# Interface replacements in an antibody Fv against thioredoxin

The target was thioredoxin from Clostridiaceae: MIPNIYDTDFMKEVLNEEKLVLVDFSAIWCGPCKMVAPILEEIAYENDNVKIVKMDVDVSPFISRKYRINSIPNIKFFKNGRVVDEIIGFVPKRQIEEVINRNLEQYIDEEF

The starting Fv, with its heavy chain (HC) and light chain (LC) each numbered sequentially, was: VH: EVTLKESGPALVKPTQTLTLTCTFSGFSLSSPSMGFGWIRQPPGKALEWLANIYLSGFKNYNPSLKNRLTISKDTSKNQVVLTMTNMDPVDTATYYCARVPEWYFDVWGQGTMVTVSS VL: DIQMTQSPSSLSASVGDRVTITCLASEDIYNFLAWYQQKPGKAPKLLIYAADKLESGVPSRFSGSGSGTDYTLTISSLQPEDFATYYCQQGFNMSSTFGGGTKVEIK

Backbone model:
């Protein structure tokens, strides 16, 4: 189950995390966000190399403003405390997995 | 009792900017998902959605009109404001504001008629 | 953008008739569908949201059904106060779209 996090959790759960982190920015009024949610649950279950969290833009407006979230769904990819990639809008699972893999592949190459 | 009331000019000249204010009362603004929308209806025609704004400040615009619309809020005054630039006679309509609990419009104002003519 | 095709554009019916109005979305809207009633000179009134959920204070003769792209509003026994124009509205893609309306008139 992908946890909901709030503005006060962001440093600990995202910026200080060693894994690649996917932050799913959403809202309860966002129809396409509800279609993305089960896809991310599947990916989180299948892939131990990523951390996935959700943030509601209405409940956590400070982080949403900081990262200029102007359109949702928005998946921001974080590595070493920095945004390394993003997906805006609904996309199929395969496309999310492709973005994950290219950011994991770079991570693996860096270590060797 | 939830109320919404639209105010603004009844007559606007072509090319001018229209500013409409929605004043609301009778409900809590603490709900994070609560929003407000603007919808217009030309005489004898169908409803057309214009924009929504949520308490978070998040905004959605009708893509065909996006470049002409600005929506804003002042929760301390219980107001939502719509600005529409470059008005044209085809923009003559009744303009409604409405409450948006999620994505649908559960409470509507009575509407204000705006005529665009020279 | 998601287009909503509402049919019929008008219909004539008698008090007591069963009336059905349909909306067809250009793509799946996942039950993000609302129905509104509008009487002449008045603001629209919400009847149904989420395809089949009746708004508080709306008579039980109104019901909604459908899924995917096809949605229906039913008035089981038309009353004199139900002669109005009805609109569907999708809210799935954060860019609300209304149907063209259905005018229900006295036969």
């Amino acid at each position: 189950m992908i946890p909901n996090i709030y503005d006060t959790d962001f440093m600990k759960e995202v910026l200080n995390e060693e894994k690649l982190v996917l932050v799913d920015f959403s809202a309860i009024w966002c129809g396409p966000c509800k279609m993305v949610a089960p896809i991310l649950e599947e990916i989180a279950y299948e892939n131990d190399n990523v951390k996935i969290v959700k943030m509601d833009v209405d409940v956590s407006p400070f982080i949403s403003r900081k990262y200029r979230i102007n359109s949702i769904p928005n998946i921001k990819f974080f590595k070493n405390g920095r945004v390394v990639d993003e997906i805006i809008g609904f996309v199929p699972k395969r496309q999310i997995e492709e973005v994950i893999n290219r950011n994991l592949e770079q991570y693996i190459d860096e270590e060797f | 009792e939830v109320t919404l009331k639209e105010s603004g000019p009844a007559l606007v000249k072509p090319t001018q900017t229209l500013t409409l204010t929605c004043t609301f009362s009778g409900f809590s603004l603490s709900s994070p998902s609560m929003g407000f929308g603007w919808i217009r209806q030309p005489p004898g025609k169908a409803l057309e959605w214009l924009a929504n704004i949520y308490l978070s400040g998040f905004k959605n615009y009708n893509p065909s009109l996006k470049n002409r619309l600005t929506i804003s809020k002042d929760t301390s005054k219980n107001q939502v404001v719509l600005t529409m630039t470059n008005m044209d006679p085809v923009d003559t309509a009744t303009y409604y504001c409405a409450r948006v609990p999620e994505w649908y419009f559960d409470v509507w104002g009575q509407g204000t008629m705006v005529t665009v003519s020279s | 953008d998601i287009q909503m095709t509402q049919s019929p554009s008008s219909l004539s019916a008698s008090v007591g008739d069963r009336v059905t109005i349909t909306c067809l979305a250009s793509e799946d809207i996942y039950n993000f569908l609302a129905w509104y009633q509008q009487k002449p000179g008045k603001a629209p009134k919400l009847l149904i949201y989420a395809a089949d959920k009746l708004e508080s204070g709306v008579p039980s003769r109104f019901s909604g059904s459908g899924s995917g792209t096809d949605y229906t509003l039913t008035i089981s026994s038309l009353q004199p106060e139900d002669f109005a124009t009805y609109y569907c509205q999708q809210g799935f893609n954060m860019s609300s779209t209304f149907g063209g309306g259905t005018k229900v008139e006295i036969k």

All structures and binding effects described here were computed, and none was measured.

## Trial 1: HC M34->L, LC N93->D and LC M94->G

In CDR-L3, LC M94 lay against target W29, C30, P32 and I72, while LC N93 grazed target P32. HC M34 had no steady contact. The predicted outcome of replacing all three was a loss of affinity, and the parent was kept. The variant could not be placed reliably on the target, so contacts did not explain the loss.

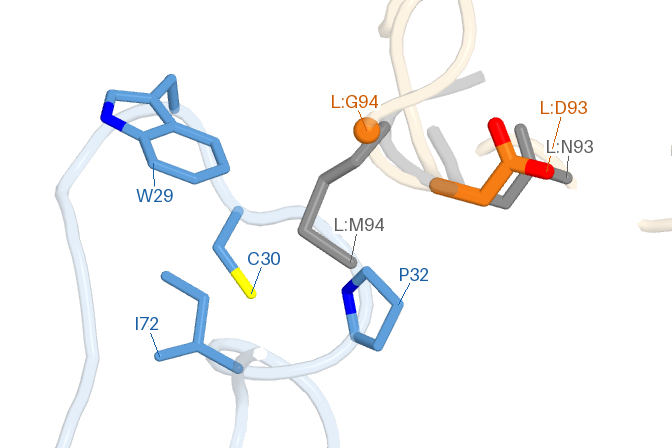
LC M94->G and LC N93->D, with old side chains gray, new ones orange, and target W29, C30, P32 and I72 blue. Only one of the repeated predictions is pictured each time, with dashes for its possible hydrogen bonds; the description keeps to bonds found in a majority of the models.

## Trial 2: HC S56->G, HC F58->R and LC M94->Y

In CDR-H2, HC S56 hydrogen-bonded to target D58, and HC F58 covered target W29, V57 and I69 through I72, sharing W29 and I72 with LC M94. Introduced into this binder, the replacements were a predicted setback. No dependable model emerged. Losing the serine hydroxyl, putting a charge on a largely hydrophobic patch and crowding CDR-L3 could each have contributed.

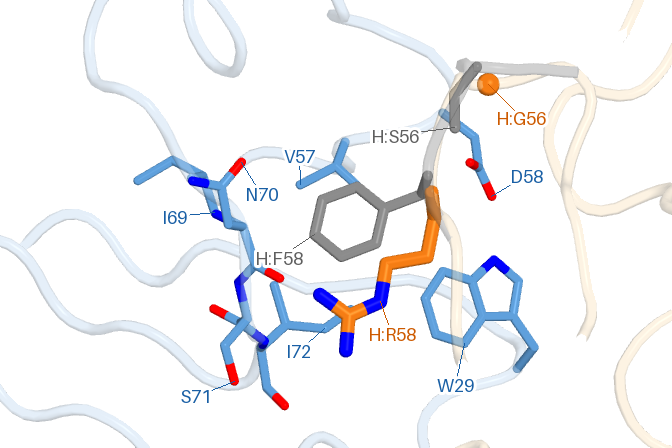
HC F58->R and HC S56->G, overlaid on the parent's pose near target W29, V57, D58 and I72.

## Trial 3: LC F32->Y and LC M94->G

LC F32, in CDR-L1, rested on target G31 and K34, and LC M94 on the patch around target W29. The pair was expected to strengthen the complex, and this variant became the parent.

LC Y32 kept the G31 contact and hydrogen-bonded to target K34, plausibly through its added hydroxyl. LC G94 only brushed target W29, but HC N60 now met that tryptophan and LC N93 settled against target P32. Removing the methionine may have let these neighbours approach, although neither replacement was tested alone.

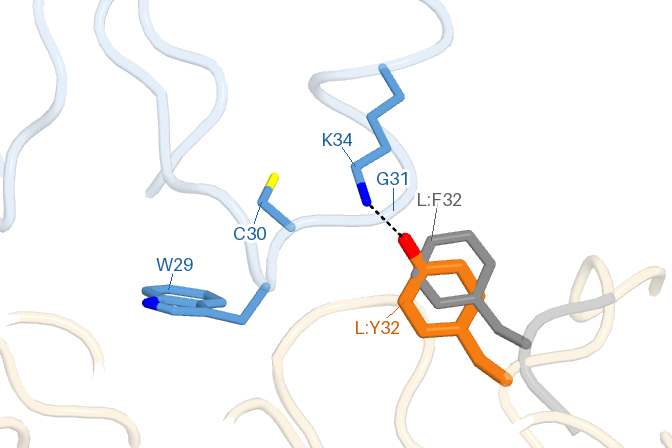
LC F32->Y beside target W29, C30, G31 and K34.

## Trial 4: HC S56->Y, LC Y32->N and LC N93->D

HC S56 and LC Y32 supplied hydrogen bonds to target D58 and K34, respectively, and LC N93 touched target P32. My reading of the prediction was that these replacements greatly weakened binding. The binding geometry was uncertain, but tyrosine may have been too large for the serine's place, and asparagine too short to stand in for the LC ring.

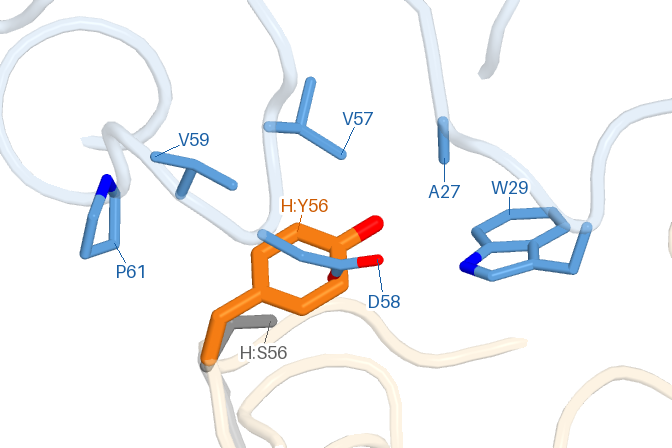
HC S56->Y, overlaid on the parent's pose near target W29, D58, V59 and P61.

## Trial 5: HC Y54->F and HC S56->T

Both positions were in CDR-H2, with HC Y54 against target W29 and HC S56 bonded to target D58. Given these conservative replacements, the Fv was predicted to bind far worse. There was no trustworthy pose to inspect. Threonine retains a hydroxyl, so either its extra methyl fitted poorly, or the lost tyrosine hydroxyl mattered, or perhaps both.

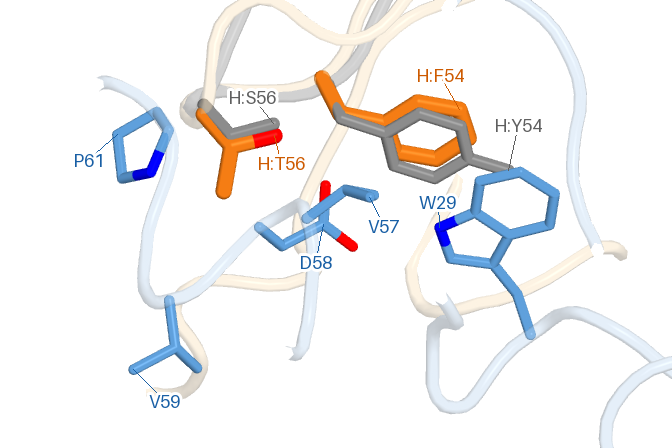
HC S56->T and HC Y54->F, overlaid on the parent's pose near target W29, V57 and D58.

## Trial 6: HC E102->K, LC Y30->R and LC Y32->M

HC E102, in CDR-H3, contacted target I28. In CDR-L1, LC Y30 lay on target M35, and LC Y32 engaged target G31 and K34. The predicted outcome was a large loss of affinity, with no reliable placement. Two rings had become flexible chains, and the added positive charge may have been unwelcome near target K34.

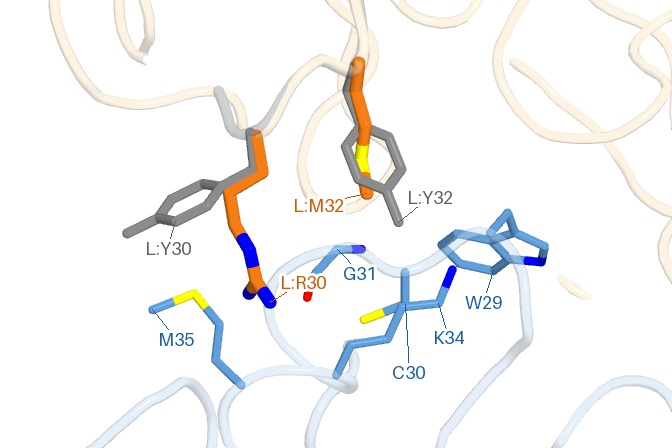
LC Y32->M and LC Y30->R, overlaid on the parent's pose near target G31, K34 and M35.

## Trial 7: HC F58->Y and LC Y32->L

HC F58 occupied the patch around target W29, V57 and I72, while LC Y32 bonded to target K34. In this parent, the two replacements were a major computed setback, and the new contacts could not be assigned. Leucine has no side-chain group to bond with lysine, and a hydroxyl at HC 58 may have been costly to bury.

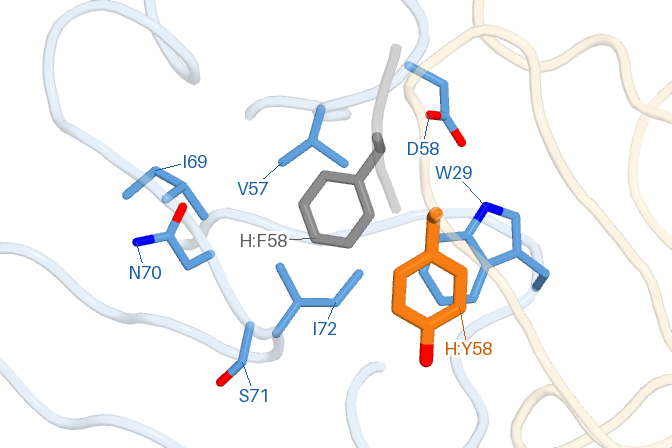
HC F58->Y among target W29, V57, D58 and I69 through I72.

## Trial 8: HC Y54->F and LC Y32->N

HC Y54 leaned on target W29, and LC Y32 reached target G31 and K34. Replacing both tyrosines was expected to weaken the complex severely. No convincing pose was found. Each replacement had already appeared in a poor variant, but never alone, so the loss of the LC ring and its hydrogen bond remained only a plausible cause.

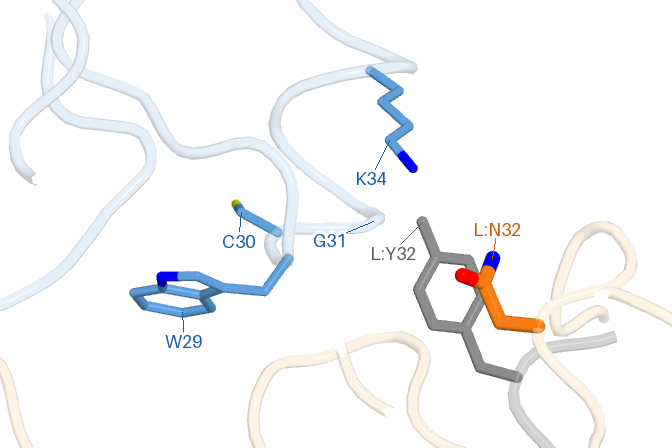
LC Y32->N beside target W29, C30, G31 and K34.

## Trial 9: HC F58->N, HC E102->R and LC Y30->F

HC F58 spanned the target surface from W29 to I72, HC E102 met target I28, and LC Y30 met target M35. Going by the calculation, I expected much weaker binding. The pose was unresolved. A small polar asparagine would probably cover the hydrophobic patch poorly, although the charge reversal in CDR-H3 could also have hurt.

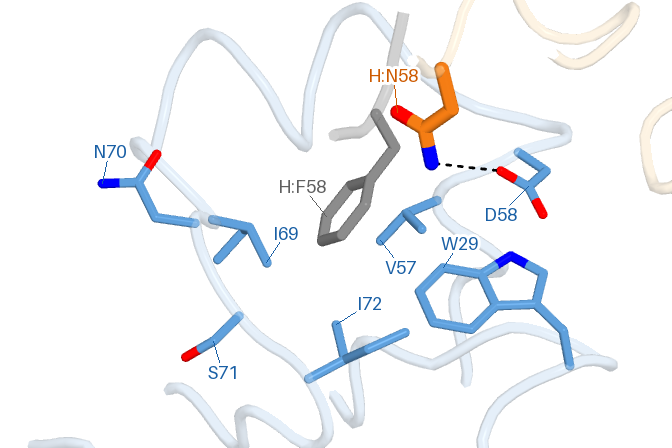
HC F58->N among target W29, V57, D58 and I69 through I72.

## Trial 10: HC K59->H, HC N60->W and LC F92->I

HC K59 made no lasting contact, and HC N60 touched target W29. LC F92, in CDR-L3, sat on the helical target residues G31, P32 and M35, with a backbone-to-backbone hydrogen bond to G31. With these replacements, the Fv was predicted to bind much less well. Without a dependable model, I could only suspect that branched isoleucine fitted the helix badly or that tryptophan overfilled HC 60.

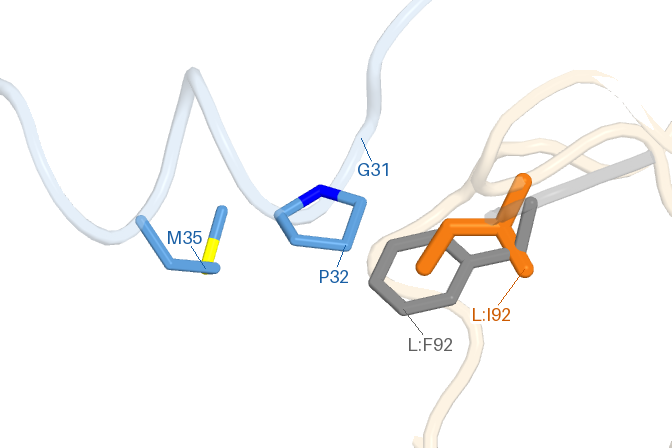
LC F92->I beside target G31, P32 and M35.

## Trial 11: HC E102->Y and LC G94->F

HC E102 lay against target I28, and LC G94 scarcely reached target W29. The predicted outcome of putting rings at both positions was a steep loss of affinity. The complex could not be modelled with confidence. Restoring bulk at LC 94 may have undone the closer approach suggested by trial 3, though the CDR-H3 tyrosine could equally have been responsible.

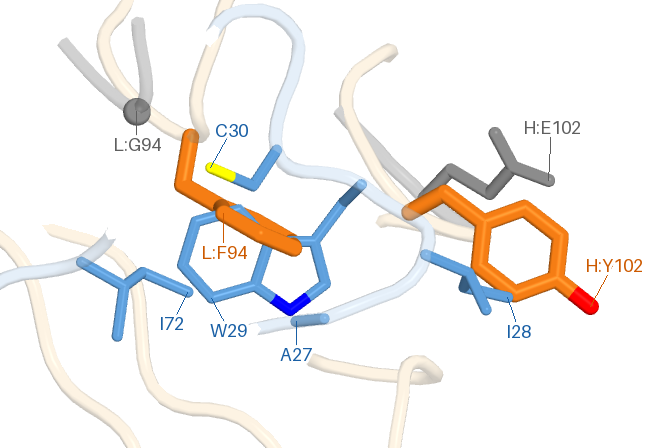
HC E102->Y and LC G94->F, overlaid on the parent's pose near target I28, W29, C30 and I72.

## Trial 12: HC Y54->R, HC F58->W and HC N60->L

All three CDR-H2 residues touched target W29, and HC F58 also reached target V57 and N70 through I72. Introduced together, the replacements were a large predicted improvement, and all were carried into the new parent.

HC R54 kept the W29 contact and added target D58, HC W58 extended to target I69, and HC L60 lay on target W29. Elsewhere, HC S33 gained contact with target D58, while HC E102 lost target I28. Arginine probably suited its site because it can lie along an indole while bringing positive charge near an aspartate. Leucine offered that indole a nonpolar neighbour, but the individual contributions were not separated.

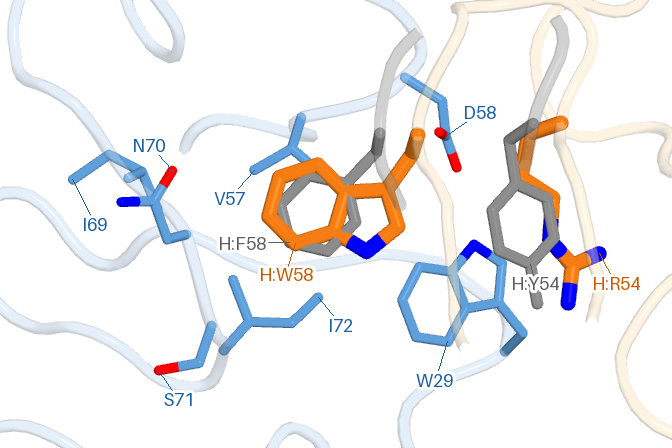
HC F58->W and HC Y54->R among target W29, V57, D58 and I69 through I72.

## Trial 13: HC S33->G, HC W58->F and HC W103->R

HC S33, in CDR-H1, touched target I28 and hydrogen-bonded to target D58. HC W58 filled the hydrophobic patch, and HC W103, in CDR-H3, skimmed target W29. The set was expected to weaken the complex greatly, and it gave no reliable pose. Glycine may have loosened CDR-H1 while removing its side-chain contacts, or arginine may have disturbed the packing of CDR-H3.

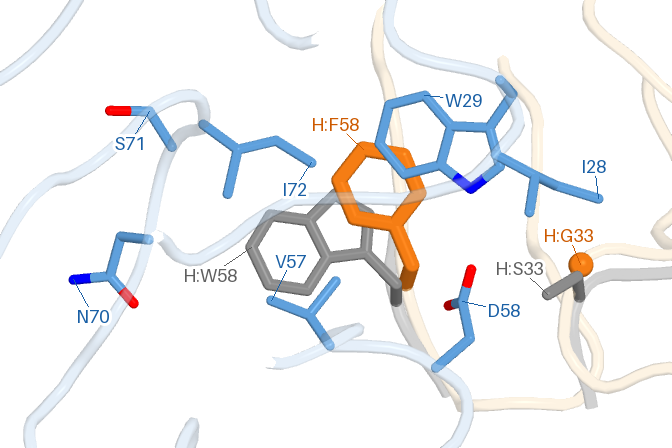
HC W58->F and HC S33->G, overlaid on the parent's pose near target I28, W29, D58 and I72.

## Trial 14: HC S33->G, HC W58->Y and LC N93->Y

HC S33 engaged target I28 and D58, HC W58 covered the patch beside target V57, and LC N93 lightly touched target P32. My expectation from the modelling was much weaker binding. The new contacts were undetermined. Glycine at HC 33 and tyrosine at HC 58 had now each featured in two large losses, which cast suspicion on both without isolating either.

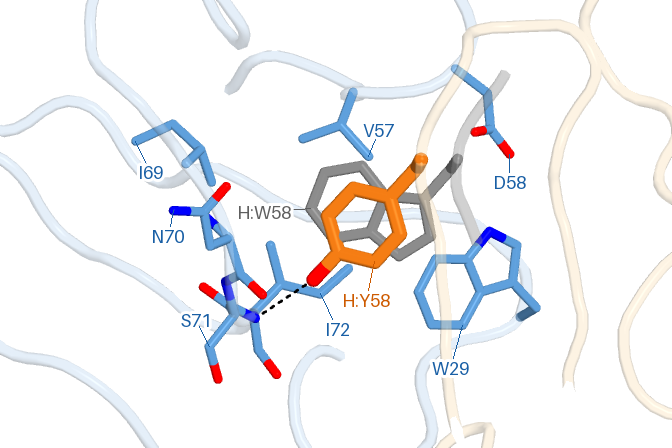
HC W58->Y among target W29, V57, D58 and I69 through I72.

## Trial 15: HC S31->N, HC W58->F and LC Y30->H

HC S31, in CDR-H1, had no stable contact. HC W58 touched target W29, V57 and I69 through I72, and LC Y30 rested on target M35. Given these replacements, the Fv was predicted to bind better, and it became the parent.

HC N31 still made no steady contact, LC H30 stayed on target M35, and HC F58 retained target W29, V57, I69 and N70 but not S71 or I72. These contacts did not explain the gain. Phenylalanine was evidently acceptable here, however, which suggested that the loss in trial 13 came from its companions.

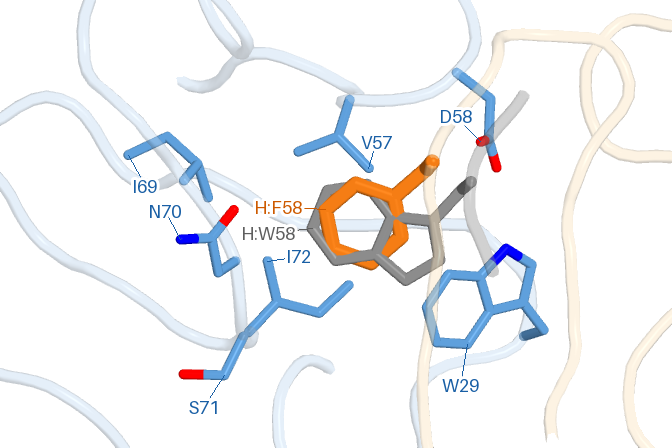
HC W58->F among target W29, V57, D58 and I69 through I72.

## Trial 16: HC S33->N and HC L60->N

HC S33 contacted target I28 and bonded to target D58, while HC L60 lay on target W29. The predicted outcome was essentially no change in affinity, so the parent was retained. HC N33 kept both neighbours without the hydrogen bond, HC N60 only grazed target W29, and LC N93 gained contact with target P32. Neither the serine's bond nor the leucine seemed essential, although opposing effects may have cancelled.

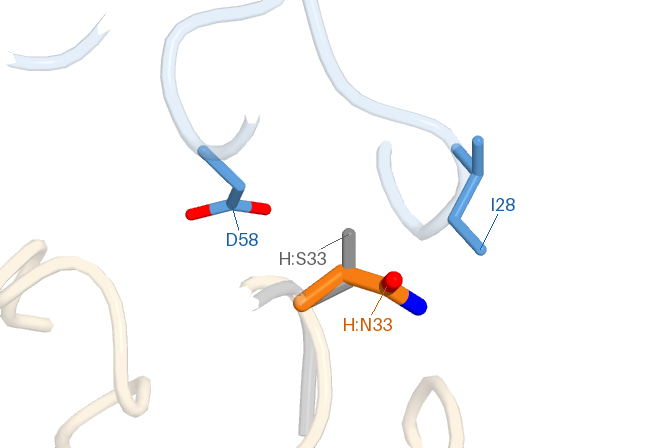
HC S33->N beside target I28 and D58.

## The final design and what the predictions favored

The best design came from trial 15. It carried HC S31->N, HC Y54->R, HC N60->L, LC Y30->H, LC F32->Y and LC M94->G, had a confidently modelled interface, and was predicted to bind far better than the start.

Its sequence was: VH: EVTLKESGPALVKPTQTLTLTCTFSGFSLSNPSMGFGWIRQPPGKALEWLANIRLSGFKLYNPSLKNRLTISKDTSKNQVVLTMTNMDPVDTATYYCARVPEWYFDVWGQGTMVTVSS VL: DIQMTQSPSSLSASVGDRVTITCLASEDIHNYLAWYQQKPGKAPKLLIYAADKLESGVPSRFSGSGSGTDYTLTISSLQPEDFATYYCQQGFNGSSTFGGGTKVEIK

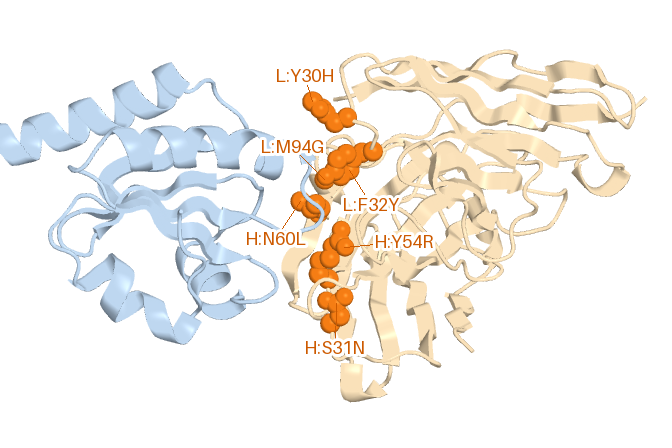
The final complex, with the target pale blue, the binder pale orange and side chains that differ from the start as orange spheres.

The predictions favored a heavy chain built around target W29 and D58. That meant arginine at HC 54 to reach both, a small hydrogen-bonding serine at HC 56, and phenylalanine or tryptophan at HC 58 for the adjoining hydrophobic patch. HC P32 touched target D58 and V59, while serine or asparagine served at HC 33, and leucine or asparagine at HC 60.

On the light chain, they favored rings along the target helix: tyrosine at LC 32 for target G31 and K34, phenylalanine at LC 92 for target G31, P32 and M35, and histidine or tyrosine at LC 30 for target M35. Glycine was the preferred residue at LC 94.

The choices to avoid were arginine, asparagine or tyrosine at HC 58, any tested replacement of HC S56, glycine at HC 33, positive charge at HC 102, nonaromatic residues at LC 32, aspartate at LC 93 and rings at LC 94. Because every trial combined replacements, these preferences were inferred from recurring patterns in the predictions.